# An antibody Fv against the ChsH2 OB-fold domain

The binder covers a patch of strands and loops on a ChsH2 C-terminal OB-fold domain-containing protein from Bradyrhizobium. The heavy chain (HC) lies across the target's N-terminal strand, the aspartate-bearing loop that follows and a neighbouring alanine-containing loop. The light chain (LC) meets an adjoining, largely charged surface. All structures and outcomes here are computed predictions, with nothing measured experimentally.

Target: MVRRIALRDDLFVEGPPPRLVCGKCFETGEISYPLRADARDRVEVDGAGTLLNFTRVLRGIPGLNTSFAIGLIKLDAGPVLTAPLVDWENADLRSGARVSMVIGEIKRDASGNVFVGPKFRPAESVGT

Starting Fv: VH: QVQLLESGAVLARPGTSVKISCKASGFTSTSLNMHWVKQRPGQGLEWIGGNYPKYDLTMYDPKFQGRVTITADTSTSTVFMELSSLRSEDTAVYYCARIFGMGLDYWGQGTLVTVSS VL: DIQMTQSPSSLSASVGDRVTITCKASQDIELDLSWYQQKPEKAPKSLIYYSFLLDDGVPSRFSGSGSGTDYTLTISSLQPEDFATYYCLQDLDFPYTFGGGTKVEIK

Numbering is sequential along each chain, without an antibody scheme. Binder residues carry HC or LC, and unprefixed residues belong to the target. Each trial modifies the parent sequence, the best design so far, and is compared with it.

## The heavy chain around the aspartate loop

Trial 1 puts arginine in place of HC Lys54, which has no steady target contact, and glutamine in place of HC Phe100, which rests against Arg8. Predicted binding is improved, and both substitutions enter the parent sequence. The glutamine still lies against Arg8, while the arginine grazes Da target's Asp9. Attraction between arginine and this acidic loop may contribute, but the contacts change too little to explain the gain.

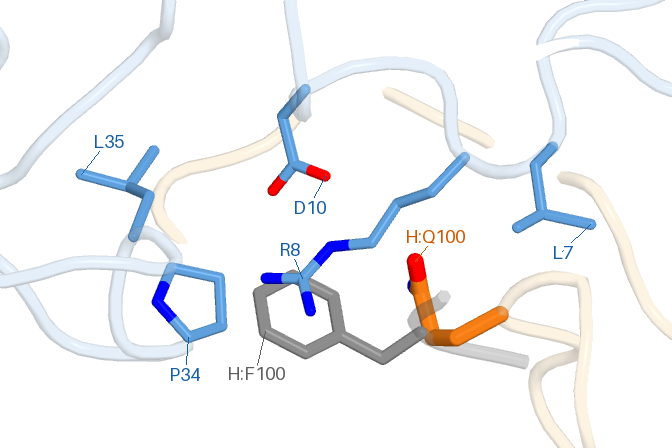
Glutamine (orange) in place of HC Phe100 (gray), with target residues Leu7, Arg8, Asp10 and Leu35 in blue. Throughout, dashed lines are the polar contacts of just the one model drawn; the discussion ignores those that don't recur across predictions.

Trial 2 tries histidine in place of HC Ser29, which sits against Asp10, and tyrosine in place of HC Arg54, at the edge of Asp9. The variant ranks far lower and cannot be placed reliably on the target. A ring may crowd the serine's site, or losing the positive charge may matter.

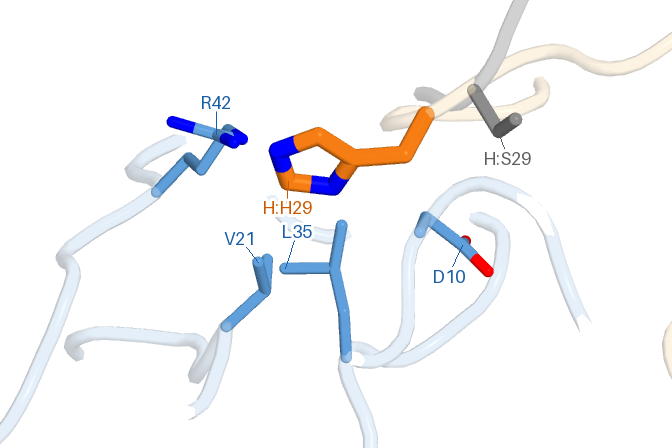
Histidine in place of HC Ser29, overlaid on the parent pose near Asp10, Val21, Leu35 and Arg42.

## The N-terminal strand and flanking loops

HC Tyr55 leans on Ile5 and hydrogen-bonds to the Ala6 backbone. Trial 3 puts aspartate in its place, along with threonine in place of LC Asp28, which brushes Ile61. The pair is expected to hurt greatly, and no dependable pose emerges. Aspartate gives up the ring and brings negative charge near Asp9, both plausible costs.

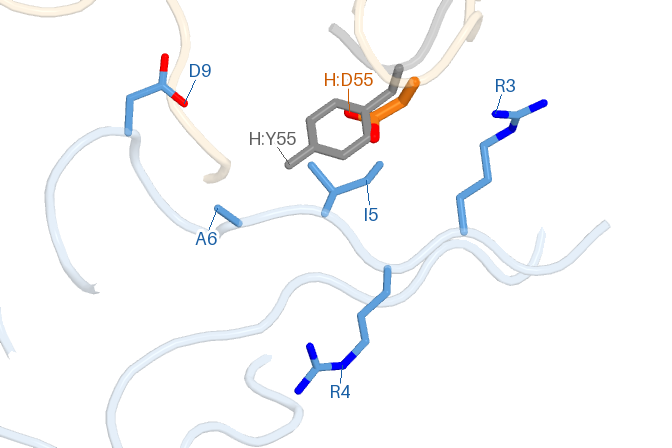
Aspartate in place of HC Tyr55, beside Ile5, Ala6 and Asp9.

Trial 4 has serine in place of LC Asp28, that light contact with Ile61, and glycine in place of LC Asp91, which holds Lys107 through a salt bridge and a backbone hydrogen bond. Predicted affinity is lower. In a shifted pose, the serine meets Arg59 and Gly60, and the glycine keeps only the backbone bond. HC Gly101 also loses its backbone hydrogen bond with Leu7. These polar losses may outweigh the new packing.

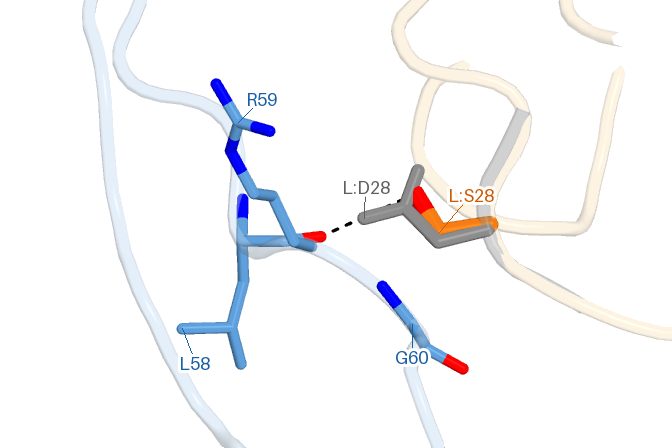
Serine in place of LC Asp28 near Leu58, Arg59 and Gly60, with the parent overlaid on the new pose.

Trial 5 combines histidine in place of HC Ser31, a hydrogen-bond partner of Asp9, with tryptophan in place of HC Tyr55, on Ile5 and Ala6. This is predicted to destabilize the complex. Tryptophan spreads over Arg3, Ile5 and Asn113 but lacks the bond to Ala6, and histidine finds no lasting contact. Broader aromatic coverage apparently fails to repay the missing hydrogen bonds.

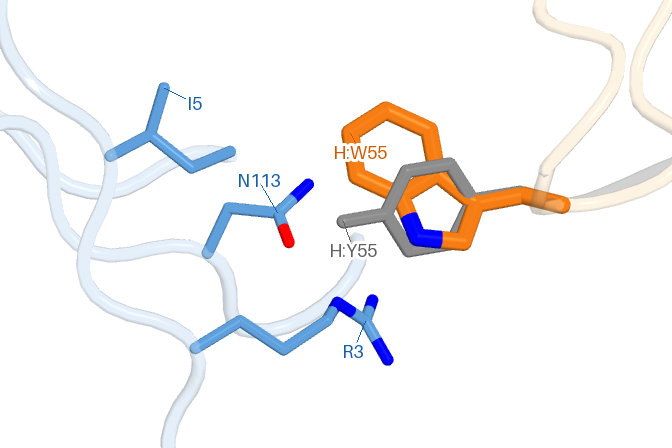
Tryptophan in place of HC Tyr55 near Arg3, Ile5 and Asn113, with the parent overlaid on the new pose.

Trial 6 introduces arginine in place of HC Thr28 and glutamine in place of HC Gly101. The threonine touches Leu35 and hydrogen-bonds to the backbone of Ala37 and Ala39, while the glycine pairs with Leu7, backbone to backbone. Predicted binding is reduced. The pose moves, with arginine still on the alanine loop, bonding to the Ala39 and Arg40 backbone. Glutamine only skims Leu7 and its surroundings, and HC Met102 loses Leu7 too. A side chain at HC position 101 probably obstructs the close approach that glycine allows.

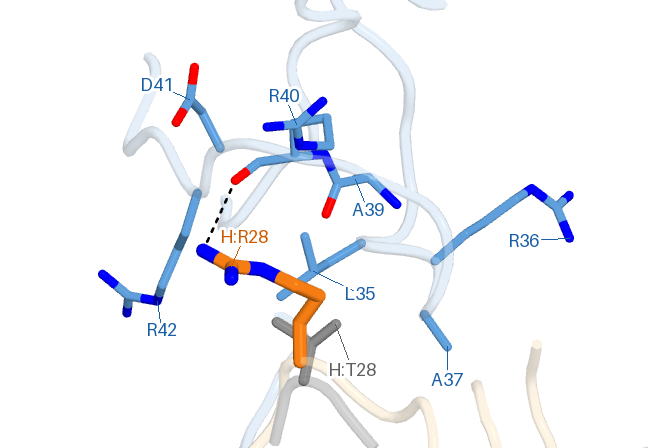
Arginine in place of HC Thr28, alongside Leu35, Ala37, Ala39 and Arg40.

## Aromatic contacts of the CDR2 loops

In trial 7, phenylalanine in place of HC Tyr55 removes the hydroxyl from the residue contacting Ile5 and Ala6. It comes with isoleucine in place of LC Phe52, which lies on Ile70. Predicted affinity is much lower, and the binding geometry is uncertain. The hydroxyl may be important, although the light chain loses a ring at the same time.

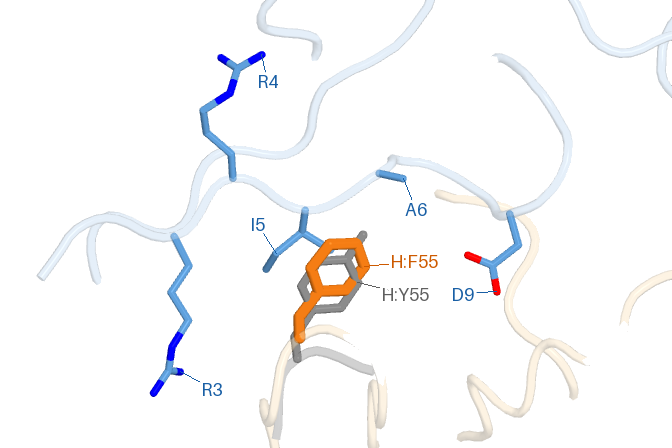
Phenylalanine in place of HC Tyr55, with Arg3, Ile5, Ala6 and Asp9.

Trial 8 again puts isoleucine in place of LC Phe52 over Ile70, now with serine in place of HC Asn33, which just reaches Asp9. The design ranks lower. Neither new residue keeps a steady contact, and the hydrogen bonds from HC Ser31 to Asp9 and HC Gly101 to Leu7 disappear. Both replacements may be too short. The milder drop than in trial 7 suggests that changing the tyrosine added to that loss.

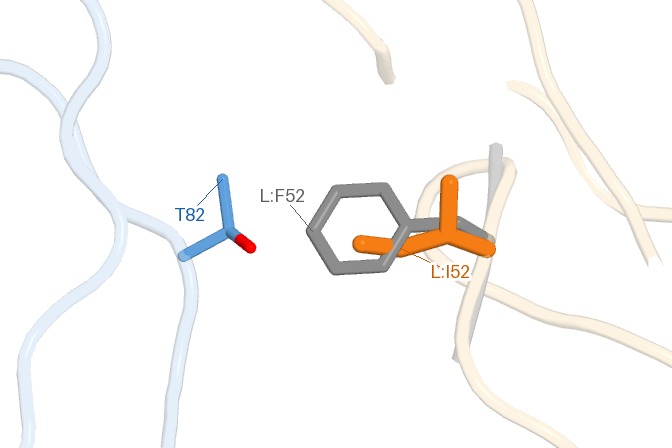
Isoleucine in place of LC Phe52 near Thr82, with the parent overlaid on the new pose.

Trial 9 uses histidine in place of HC Tyr55, against Ile5 and Ala6, and the original phenylalanine in place of HC Gln100, against Arg8. The combination is expected to hurt. There is no trustworthy pose to inspect, but histidine's shorter reach could keep it from reproducing the tyrosine's contacts.

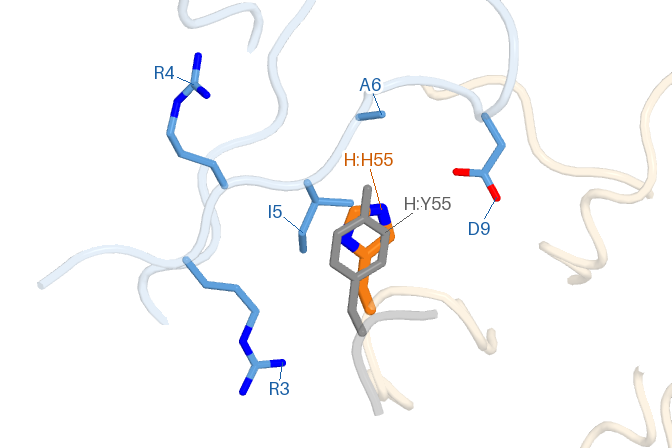
Histidine in place of HC Tyr55, near Arg4, Ile5, Ala6 and Asp9.

Trial 10 puts lysine in place of HC Ser29, beside Asp10, and isoleucine in place of HC Tyr52, which rests on Phe115. Predicted binding is sharply reduced, leaving no credible arrangement of the complex. Lysine could complement Asp10 in charge, yet like histidine it may be too large here. Losing the aromatic contact is an equally possible cause.

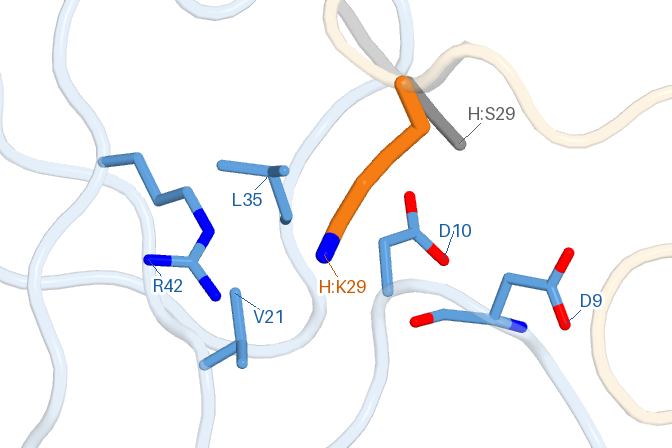
Lysine in place of HC Ser29, overlaid on the parent pose near Asp9, Asp10, Leu35 and Arg42.

Trial 11, still built on the trial 1 design, has phenylalanine in place of HC Leu57, which touches Arg3, and leucine in place of HC Gly103, which has no steady target contact. The pair is predicted to stabilize the complex and is carried forward. Phenylalanine covers Arg3, Ile5 and Asn113. HC Ser29 and HC Gln100 gain hydrogen bonds to Asp9, though HC Tyr52 loosens from Phe115. The wider ring plausibly suits this strand surface. The leucine makes no steady contact, but could act by shaping CDR-H3.

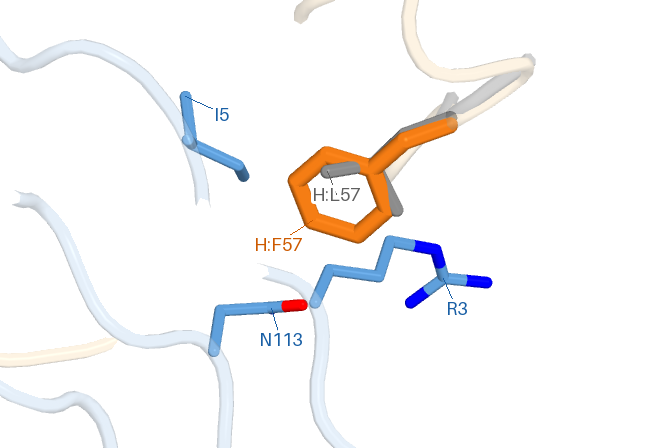
Phenylalanine in place of HC Leu57, with Arg3, Ile5 and Asn113.

## The CDR3 loops and their neighbours

Trial 12 sets alanine in place of HC Tyr52, now in glancing contact with Ile5 and Phe115, and glutamate in place of HC Gly101, the backbone partner of Leu7. The variant ranks far lower, with its placement unresolved. As with glutamine, added bulk may disrupt the backbone pairing, though removing the tyrosine ring could also be costly.

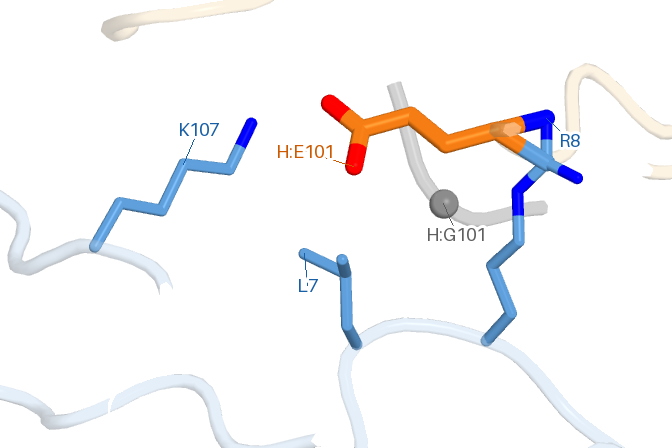
Glutamate in place of HC Gly101, near Leu7, Arg8 and Lys107.

Trial 13 puts phenylalanine in place of HC Gln100, which contacts Arg8 and hydrogen-bonds to Asp9, and isoleucine in place of LC Leu31, which lies against Arg59. Predicted affinity is higher, and this becomes the parent sequence. Phenylalanine touches Arg8 and Leu11, isoleucine settles on Val57 and Phe68, and HC Ser29 now bonds to Asp10 and the Asp9 backbone. Added hydrophobic contact is a likely reason. Since both directions of the exchange at HC position 100 appear in favourable pairs, neither residue is clearly preferred there.

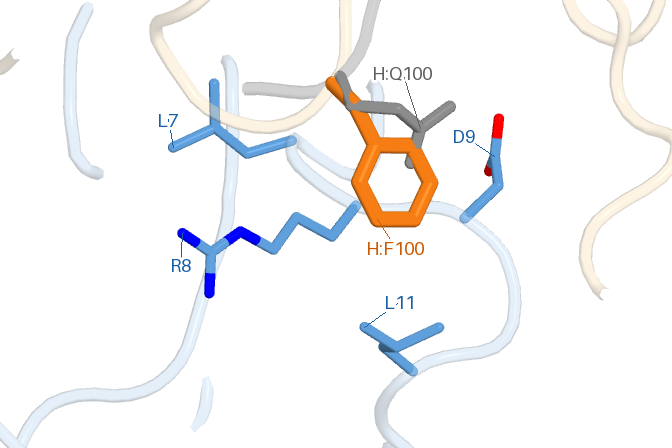
Phenylalanine in place of HC Gln100, among Leu7, Arg8, Asp9 and Leu11.

Trial 14 tests histidine in place of HC Arg54, by now salt-bridged to Asp9 and Asp10, and tryptophan in place of LC Asp93, which hydrogen-bonds to the Ala110 backbone but sits near the like-charged Asp109. Predicted binding is greatly reduced, and no reliable pose is found. Any relief of repulsion is probably outweighed by losing arginine's salt bridges or by tryptophan's bulk.

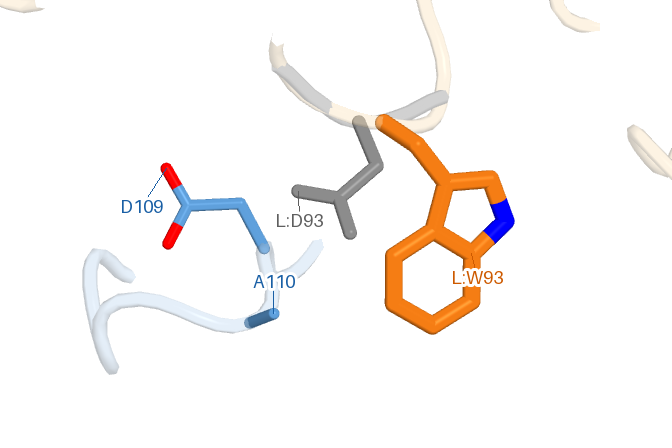
Tryptophan in place of LC Asp93, overlaid on the parent pose beside Asp109 and Ala110.

## The whole interface

The best design comes from trial 13. It ranks far higher than the start and has a confidently predicted interface. It carries HC Arg54, HC Phe57, HC Leu103 and LC Ile31, with the original HC Phe100 restored.

Final Fv: VH: QVQLLESGAVLARPGTSVKISCKASGFTSTSLNMHWVKQRPGQGLEWIGGNYPRYDFTMYDPKFQGRVTITADTSTSTVFMELSSLRSEDTAVYYCARIFGMLLDYWGQGTLVTVSS VL: DIQMTQSPSSLSASVGDRVTITCKASQDIEIDLSWYQQKPEKAPKSLIYYSFLLDDGVPSRFSGSGSGTDYTLTISSLQPEDFATYYCLQDLDFPYTFGGGTKVEIK

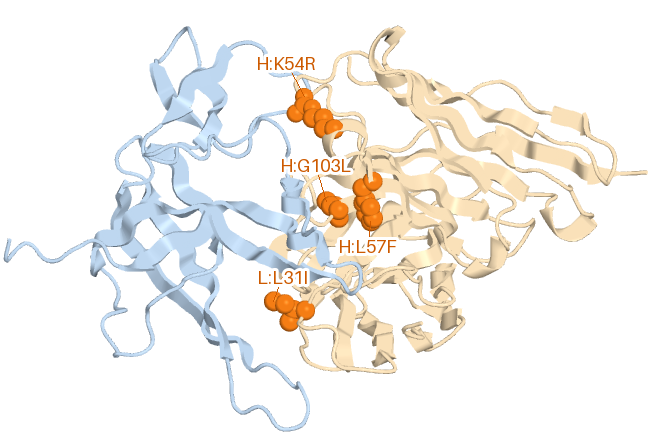
The final complex, with the target pale blue, the binder pale orange and side chains that differ from the start as orange spheres.

Because substitutions came in pairs, preferences at single positions remain inferences. Around Asp9 and Asp10, the predictions favor arginine at HC position 54 and the compact hydrogen-bonding residues HC Ser29, HC Ser31 and HC Asn33. They also favor keeping the bonds to the target's backbone, from HC Thr28 to Ala37 and Ala39, HC Tyr55 to Ala6, and HC Gly101 to Leu7.

Around this polar centre, they favor hydrophobic side chains: HC Phe57 against Arg3 and Asn113, HC Tyr52 on Ile5 and Phe115, LC Ile31 on Val57 and Phe68, and LC Phe52 on Ile70. LC Asp91 supplies the negative partner for Lys107.

The predictions argue against enlarging the serines, adding a side chain at HC Gly101 or giving up the salt bridges. They most consistently disfavor designs that replace HC Tyr55, even with another aromatic residue.